Engineer: The target is the copper chaperone CopZ from Staphylococcus aureus.

Target sequence: MSQEILNVEGMSCGHCKSAVESALNNIDGVTSADVNLENGQVSVQYDDSKVAVSQMKDAIEDQGYDVV

Starting antibody Fv: VH: QVQLVESGGGVVRPGRSLRLSCAASGFTLSDYDMNWVRQAPGKGLEWVAYISDDGSSTYYRDSVKGRFTISRDDSKNTLYLQMNSLRTEDTAVYYCARFVYGYDTSRGQGISDAVWGLGTTVTVSS VL: DIVMTQSPLSLSVTPGEPASISCRSSQSLLLPNGLNNLDWYLQKPGHSPQLLIYLASRRISGVPDRFSGSGSGTEYTLKISRVEAEDVGVYYCMQEDLYRYTFGQGTKLEIK

In silico complex, binder last:
């Protein structure tokens, strides 16, 4: 099991947090996703044999937020 | 069913303390950010305090900052509000609340209602 | 802090007639994903608040479709197409920004 911390711009509310966490948790191989709105960080626990970091970034960007 | 029940309200003199409790049932409290909201007699709703699901972040309305402390004990599925140095303007019904968590509703999935307790009354008078 | 201003503060409506309540925010509530972060609550007499509409326009399950929300940016409206007796109470708009929440002053809806 691996962990990735992604820096994400534009998340300012609980709806933003929920959208990102849901999108990430729907990826096969992601076991948890936790958004911190205060610092804009998203912590993802995942199986690196099933999911690549690029898929996580794509899922977040599909919700309208920029991964930096 | 999903429920929040507040307790610990009462009548106290200014300068005293009270601790409110909010017992959650039907859901796991540690999955959610939680809030306290109050309502003075005949007045509107006023947000008081926020705590994140993991307890790492807390925020307060300016008028209570430094006097009130929100906390959670996830092993007891319970939210708390410690209220120190109470003032007459703190007189209100206090609700604990799980706000909206129905995200990604543009896809028509994951909609869940906000949950509010029944409230507990705090009266601060000399 | 973001200030939420409701109008009118009180409204008396004949049953079966429409009602409209507005909410203005001191800052835009538009999210980067194009949704507007504004919720509407109803507090019926003697009850705790209940959520009606979230993200400006989305009804919670069980809320009748005579309730509709609209608006964008700093201007939002809750409409009831045909007011019924069960709609009596105080309506609040609410916003959230970085874990800080503010409510409008409330609009009391009464039946004539």
């Amino acid at each position: 099991m691996s962990q990735e911390i992604l820096n994400v711009e534009g998340m300012s509310c609980g709806h933003c947090k929920s959208a990102v966490e849901s999108a990430l948790n729907n990826i096969d191989g992601v076991t948890s996703a936790d958004v911190n709105l205060e610092n804009g960080q998203v912590s993802v626990q995942y199986d690196d044999s099933k999911v690549a970091v690029s898929q996580m970034k794509d899922a977040i960007e599909d919700q309208g937020y920029d991964v930096v | 069913q999903v429920q929040l029940v507040e307790s610990g309200g009462g009548v106290v003199r200014p300068g005293r303390s009270l601790r409110l409790s909010c017992a959650a049932s039907g859901f796991t409290l540690s999955d959610y950010d939680m809030n306290w909201v109050r309502q003075a007699p005949g007045k509107g709703l006023e947000w008081v305090a926020y705590i994140s699901d993991d307890g790492s972040s807390t925020y307060y309305r300016d008028s209570v900052k430094g006097r009130f402390t929100i906390s959670r004990d996830d092993s007891k599925n319970t939210l708390y509000l410690q209220m120190n140095s109470l003032r007459t303007e703190d007189t209100a019904v206090y609700y604990c609340a799980r706000f909206v968590y129905g995200y990604d509703t543009s896809r028509g999935q994951g909609i869940s209602d906000a949950v509010w307790g029944l409230g507990t009354t705090v009266t601060v008078s000399s | 802090d973001i200030v939420m201003t409701q109008s009118p503060l009180s409204l008396s409506v004949t049953p079966g007639e429409p009602a409209s309540i507005s909410c203005r925010s001191s800052q835009s509530l538009l999210l980067p994903n194009g949704l507007n972060n504004l919720d509407w609550y109803l507090q019926k007499p003697g009850h705790s608040p209940q959520l009606l509409i979230y993200l400006a326009s989305r009804r919670i399950s069980g809320v009748p479709d005579r309730f509709s929300g609209s608006g964008s940016g700093t201007e939002y409206t809750l409409k009831i197409s045909r007011v019924e007796a069960e709609d009596v109470g105080v309506y609040y708009c609410m916003q959230e920004d970085l874990y800080r929440y503010t409510f409008g002053q409330g609009t009391k809806l009464e039946i004539k």

Analyst: Every structure and verdict on binding here comes from computation, not measurement.

Engineer: Numbering each chain sequentially, the first design has heavy-chain histidine in place of Ser57, asparagine in place of Gly102 and asparagine in place of Arg107. What happens?

Analyst: The starting antibody, our template, has no reliable placement on CopZ, so the old residues have no assignable contacts. The mutations are predicted to be neutral. The placement stays uncertain, and the template stands.

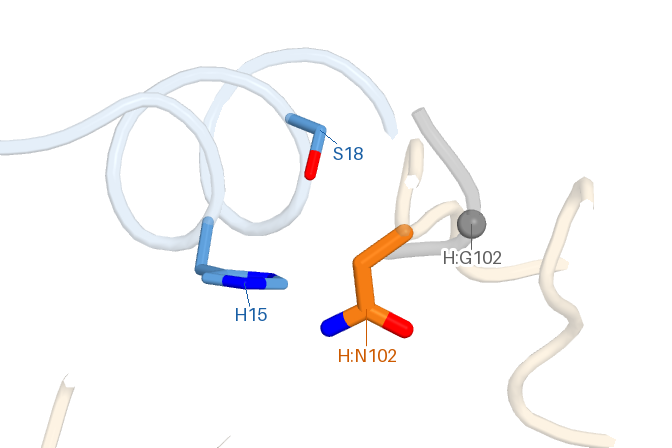
Asparagine in place of heavy Gly102 near target His15 and Ser18, with the old residue gray, the new orange and the target blue. Dashes in these pictures mark polar contacts in a single prediction; the description keeps to bonds found in a majority of the models.

Engineer: What about proline in place of heavy Thr105, lysine in place of light Pro32 and aspartate in place of light Asn37?

Analyst: By the score, this design is level with the template. It finds no dependable pose either, and nothing carries forward.

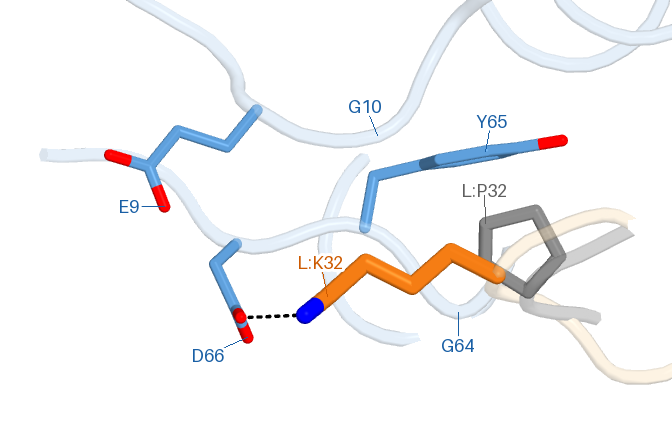
Lysine in place of light Pro32, with target Glu9, Tyr65 and Asp66.

Engineer: And lysine in place of heavy Tyr59, tryptophan in place of heavy Tyr103 and tyrosine in place of light Leu55?

Analyst: That combination is inferior by the score and is dropped. With neither antibody reliably placed, contacts cannot explain why.

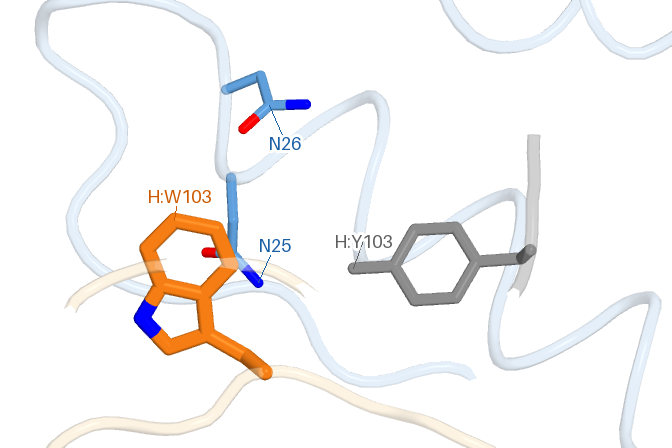
Tryptophan in place of heavy Tyr103 near target Asn25 and Asn26, with the old binder overlaid on the new pose.

Engineer: Next is leucine in place of heavy Asp104, with light-chain glutamate in place of Leu55 and arginine in place of Leu98.

Analyst: These are predicted to be deleterious together, so the template stays. Three loops change charge, but without a trustworthy pose I cannot blame any one.

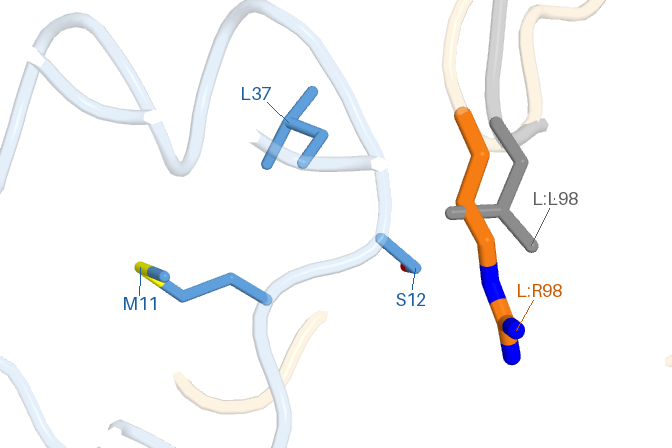
Arginine in place of light Leu98, with target Met11, Ser12 and Leu37.

Engineer: How about proline in place of heavy Asp33, plus light-chain phenylalanine in place of Pro32, tryptophan in place of Asn33 and glutamine in place of Leu55?

Analyst: The design scores as inferior and is set aside. Despite the added aromatic surface in light CDR1, the pose remains unresolved.

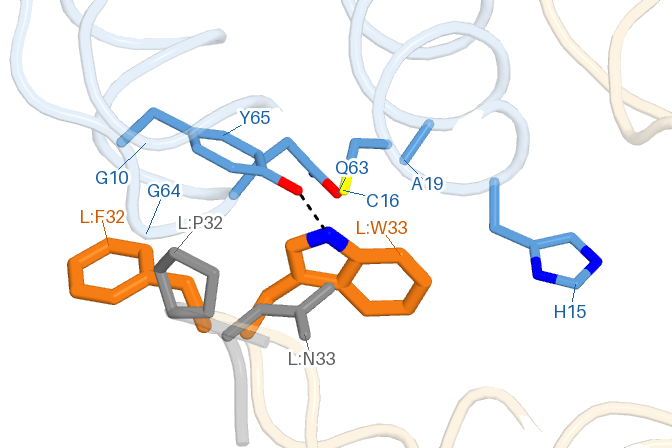
Tryptophan in place of light Asn33 and phenylalanine in place of light Pro32, with target Gln63, Gly64 and Tyr65.

Engineer: Suppose the heavy chain takes threonine in place of Ser57 and lysine in place of Val100, and the light takes serine in place of Pro32 and aspartate in place of Asn37?

Analyst: The predicted effect is deleterious, again with no credible pose to interpret. The template is unchanged.

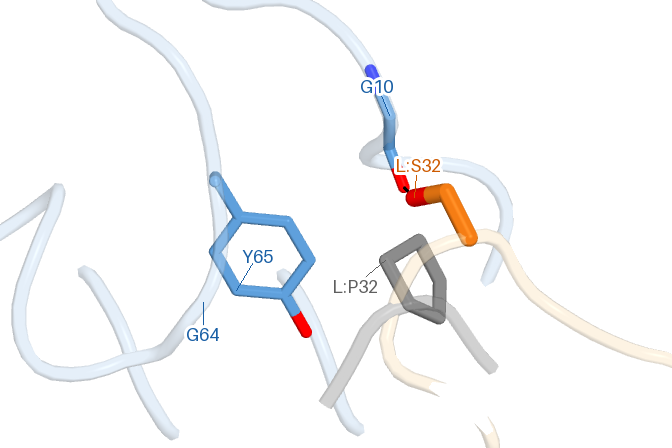
Serine in place of light Pro32, with target Gly10, Gly64 and Tyr65.

Engineer: What of heavy-chain histidine in place of Val100, asparagine in place of Tyr101 and serine in place of Asp104, with asparagine in place of light Leu98?

Analyst: They are predicted to be neutral and are not kept, although contacts do appear. Heavy Asn101 rests against target Ser18 with a backbone hydrogen bond, and light Asn98 bonds backbone to backbone with target Ser12. Heavy His100 and Ser104 find no consistent partner.

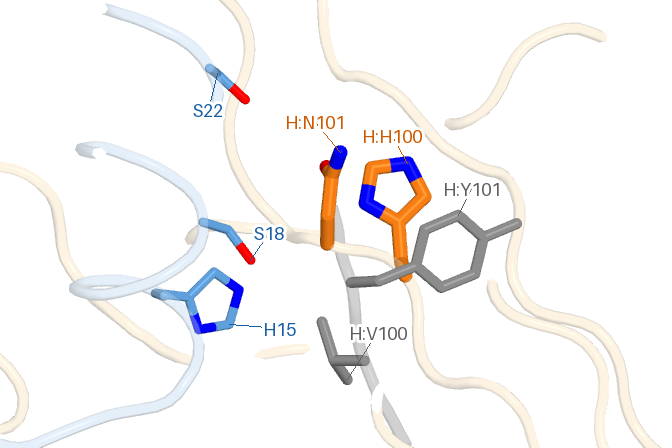
Asparagine in place of heavy Tyr101 and histidine in place of heavy Val100, with target His15, Ser18 and Ser22.

Engineer: And isoleucine in place of light Asn37, alone?

Analyst: It roughly ties the template by the score and is not adopted. Neither has a settled pose, so this says little about the position's preferences.

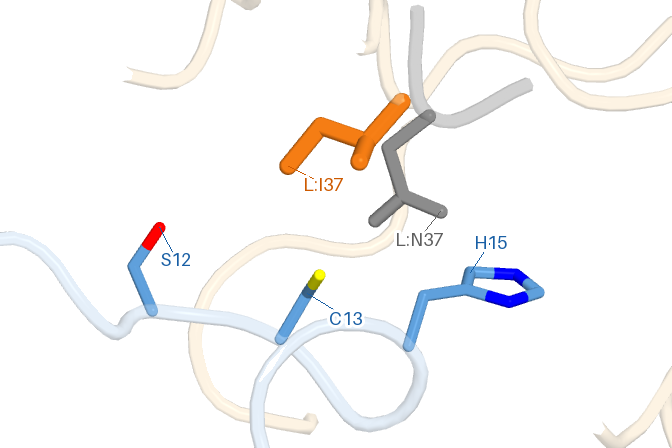
Isoleucine in place of light Asn37, with target Ser12, Cys13 and His15.

Engineer: Now take glutamate in place of heavy Val100 and tyrosine in place of heavy Gly102, both in CDR3, with aspartate in place of light Asn37.

Analyst: This design is far superior by the score and becomes the template. It has a defined pose, with light Asp37 against target Cys13. Heavy Tyr102 only grazes target Ser18, and heavy Glu100 makes no steady target contact. Such sparse contacts hardly explain the gain. A change in loop shape might, but this design cannot single out a mutation.

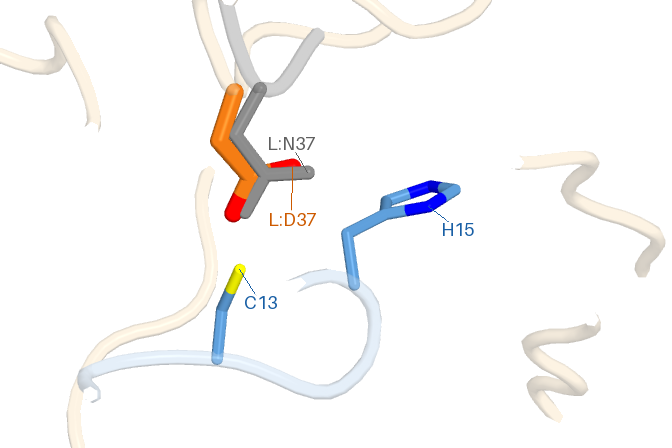
Aspartate in place of light Asn37, with target Cys13 and His15.

Engineer: Then comes leucine in place of heavy Gly110, with light-chain methionine in place of Asn33, tyrosine in place of Asp97 and tryptophan in place of Tyr99. What do the old residues touch?

Analyst: Heavy Gly110 skims target His15, light Asn33 skims target Gln63 and Tyr65, and light Asp97 just reaches target Ser12. Light Tyr99 lies against target Leu37 and hydrogen-bonds to its backbone. The set is predicted to be beneficial, and all four enter the template.

Heavy Leu110 now covers His15, Ser18 and Ala19 on the target helix. Light Met33 meets target Gln63, and light Tyr97 meets target Ser12. Light Trp99 gives up the hydrogen bond but spans target Gly14, Lys17 and Leu37. Nearby, heavy Tyr103 trades packing on target Ser18 and Ala19 for a backbone hydrogen bond to Ser18, light Pro32 gains target Gly64, and light Leu31 loses target Cys16. Larger, more hydrophobic side chains probably fill the interface better, though the credit belongs to the group.

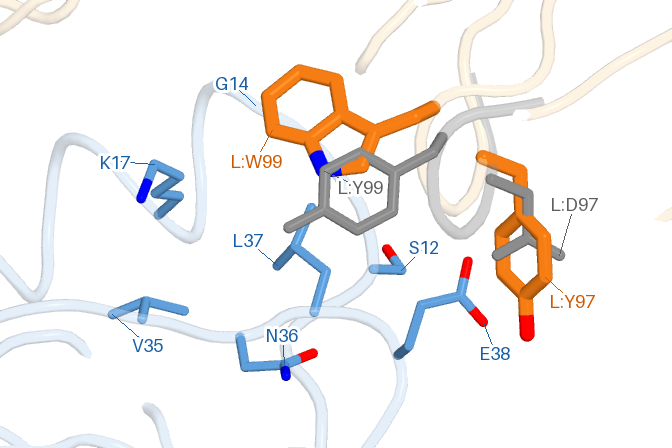
Tryptophan in place of light Tyr99 and tyrosine in place of light Asp97, with target Ser12, Gly14, Lys17 and Leu37.

Engineer: What about asparagine in place of light Asp37, restoring the original residue?

Analyst: The aspartate sits against target Cys13. The reversion is superior by the score and joins the template. Asparagine touches the same cysteine, so contacts alone do not explain it. Since the two are nearly the same size, a neutral amide may be cheaper to bury there than a negative charge.

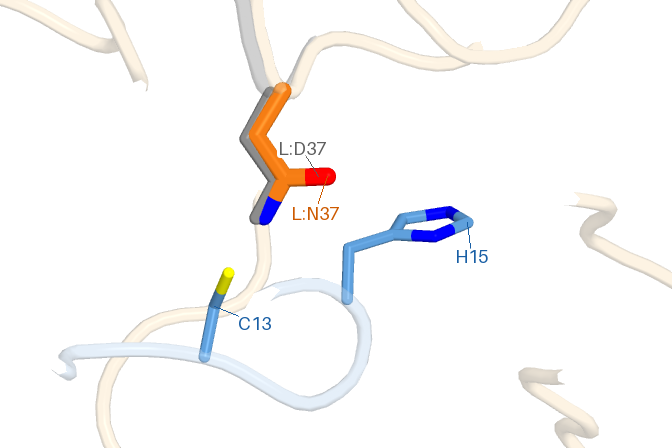
Asparagine in place of light Asp37, with target Cys13 and His15.

Engineer: And glycine in place of heavy Tyr102, also a reversion?

Analyst: The tyrosine only brushes target Ser18. Removing it is predicted to be neutral, so the template keeps it. Glycine brushes the same serine. Elsewhere, heavy Ser57 takes over packing on target Glu38 from heavy Tyr59, light Met33 shifts from target Gln63 to Tyr65, and heavy Leu110 loses target His15.

The ring therefore looks dispensable here. Together, the reversions hint that heavy Glu100 matters to the earlier large gain, but no design isolates it.

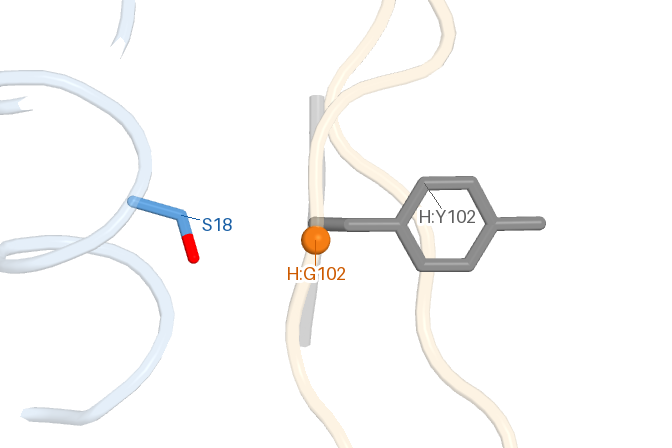
Glycine in place of heavy Tyr102, with target Ser18.

Engineer: How does the light chain take tyrosine in place of Leu31, tyrosine in place of Pro32 and phenylalanine in place of Glu96?

Analyst: Light Leu31 and Glu96 both press on target Cys13, and the glutamate hydrogen-bonds to the backbone of target Gly14. Light Pro32 rests on target Gly64 and Tyr65. The mutations are predicted to be strongly deleterious and are discarded. No reliable pose survives. The rings may crowd a snug site, and phenylalanine cannot supply that hydrogen bond, but their separate effects are unknown.

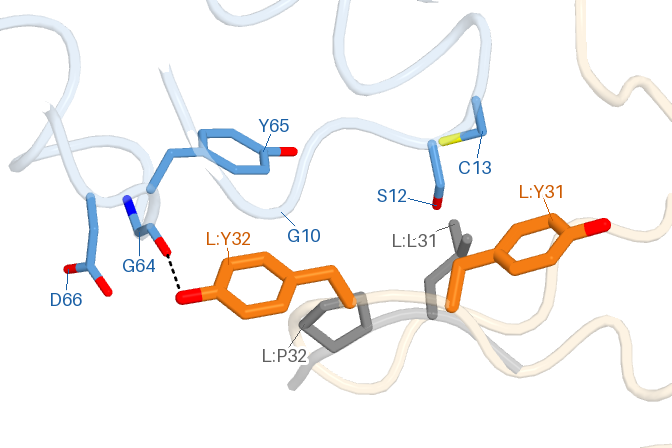
Tyrosines in place of light Pro32 and Leu31 near target Cys13, Gly64 and Tyr65, with the old binder overlaid on the new pose.

Engineer: Consider serine in place of heavy Tyr102, with light-chain histidine in place of Tyr97, methionine in place of Leu98 and tyrosine in place of Trp99.

Analyst: Heavy Tyr102 grazes target Ser18. In light CDR3, Tyr97 touches target Ser12, Leu98 touches target Ser12 and Leu37, and Trp99 covers target Gly14, Lys17 and Leu37. The design is comparable by the score, leaving the template as it is.

Light Met98 retains leucine's packing and its backbone bond to target Ser12, which needs no particular side chain. Light His97 scarcely reaches that serine, and light Tyr99 keeps only target Leu37, while heavy Ser102 adds a backbone hydrogen bond to target Ser18. The gain and losses may cancel.

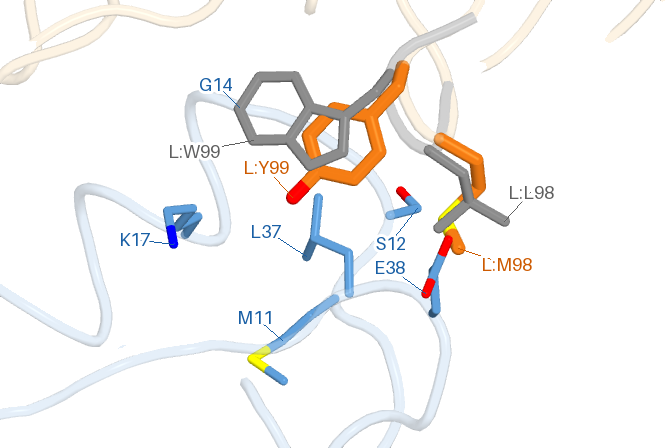
Methionine in place of light Leu98 and tyrosine in place of light Trp99, with target Ser12, Gly14, Lys17 and Leu37.

Engineer: What does tyrosine in place of light Asn37 do?

Analyst: The asparagine lies against target Cys13. This single mutation makes the design far inferior by the score, and it is rejected. The pose becomes uncertain, suggesting that the docked arrangement has room for asparagine or aspartate but not a large ring. Isoleucine's neutral result comes from a template with no firm pose to lose.

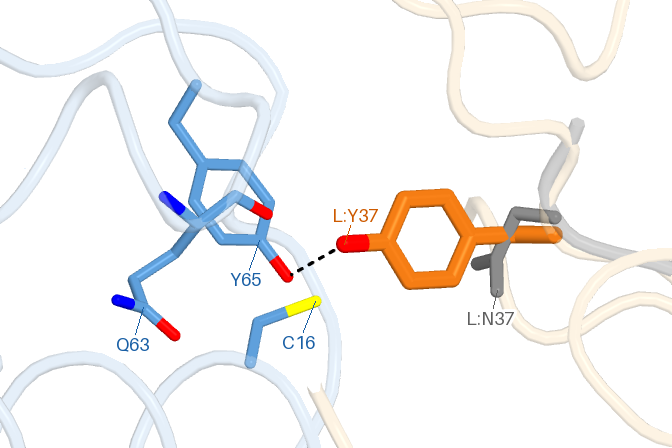
Tyrosine in place of light Asn37 near target Cys16, Gln63 and Tyr65, with the old binder overlaid on the new pose.

Engineer: And in the heavy chain, serine in place of Tyr59, threonine in place of Tyr103, phenylalanine in place of Leu110 and asparagine in place of Ile111?

Analyst: Heavy Tyr59 packs against and hydrogen-bonds to target Glu38. Heavy Tyr103 engages target Ser18 and Ser22, heavy Leu110 covers target His15, Ser18 and Ala19, and heavy Ile111 skims that histidine. The predicted effect is severely deleterious, so the template holds.

Of the new residues, only heavy Thr103 keeps even a faint contact, with target Ser18. Heavy Tyr101 and Ser112 also lose target His15, while heavy Asp33 and Asp53 gain salt bridges to target Lys17. Heavy CDR3 seems to slip off the helix, and the new charge pairs apparently cannot compensate.

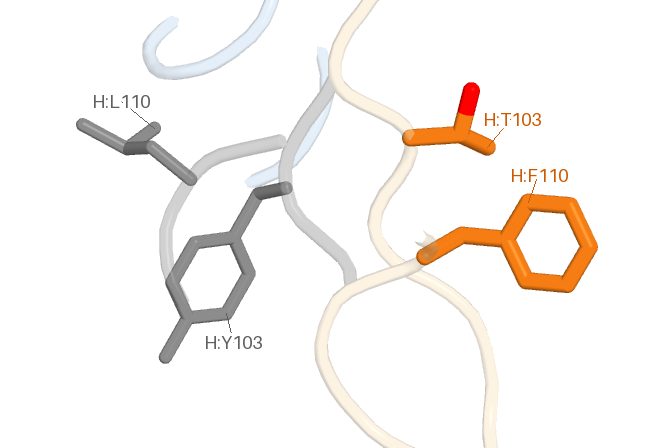
Phenylalanine in place of heavy Leu110 and threonine in place of heavy Tyr103, with the old binder overlaid on the new pose and no target residue close enough to draw.

Engineer: Which design is best overall?

Analyst: The template with light Asn37 restored, which is far superior to the start by the score and has a confidently predicted interface. It carries forward heavy Glu100, Tyr102 and Leu110, and light Met33, Tyr97 and Trp99.

Its sequence: VH: QVQLVESGGGVVRPGRSLRLSCAASGFTLSDYDMNWVRQAPGKGLEWVAYISDDGSSTYYRDSVKGRFTISRDDSKNTLYLQMNSLRTEDTAVYYCARFEYYYDTSRGQLISDAVWGLGTTVTVSS VL: DIVMTQSPLSLSVTPGEPASISCRSSQSLLLPMGLNNLDWYLQKPGHSPQLLIYLASRRISGVPDRFSGSGSGTEYTLKISRVEAEDVGVYYCMQEYLWRYTFGQGTKLEIK

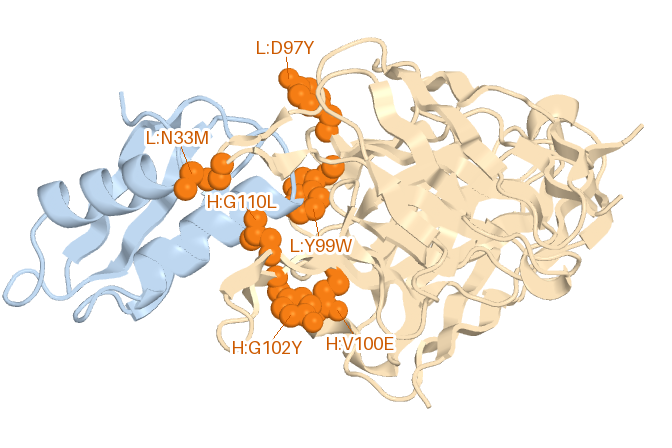
The whole final complex, with the target pale blue, the binder pale orange and side chains that differ from the start as orange spheres.

Engineer: So what does CopZ want from a binder?

Analyst: The predictions favor a close fit around target Cys13, formed by light Leu31, a small neutral residue like light Asn37, and light Glu96 hydrogen-bonding to the target Gly14 backbone. Along the target helix from Gly14 to Ser22, they favor aromatic and aliphatic packing from heavy Tyr101, Tyr103 and Leu110 and light Leu55, with heavy Ser112 bonding to target His15.

Light CDR3 holds target Ser12 and Leu37 through a backbone bond and hydrophobic side chains at positions 98 and 99, while light Pro32 and Met33 cover target Gln63 to Tyr65. Target Glu38 takes a hydrogen bond from heavy Tyr59 and a salt bridge from light Arg100.

Heavy position 102 and light positions 97 to 99 appear to tolerate some variation. The predictions disfavor a negative charge or large ring at light position 37 and, judging from combined mutations, aromatic crowding around target Cys13 or wholesale replacement of the heavy residues facing the helix and target Glu38.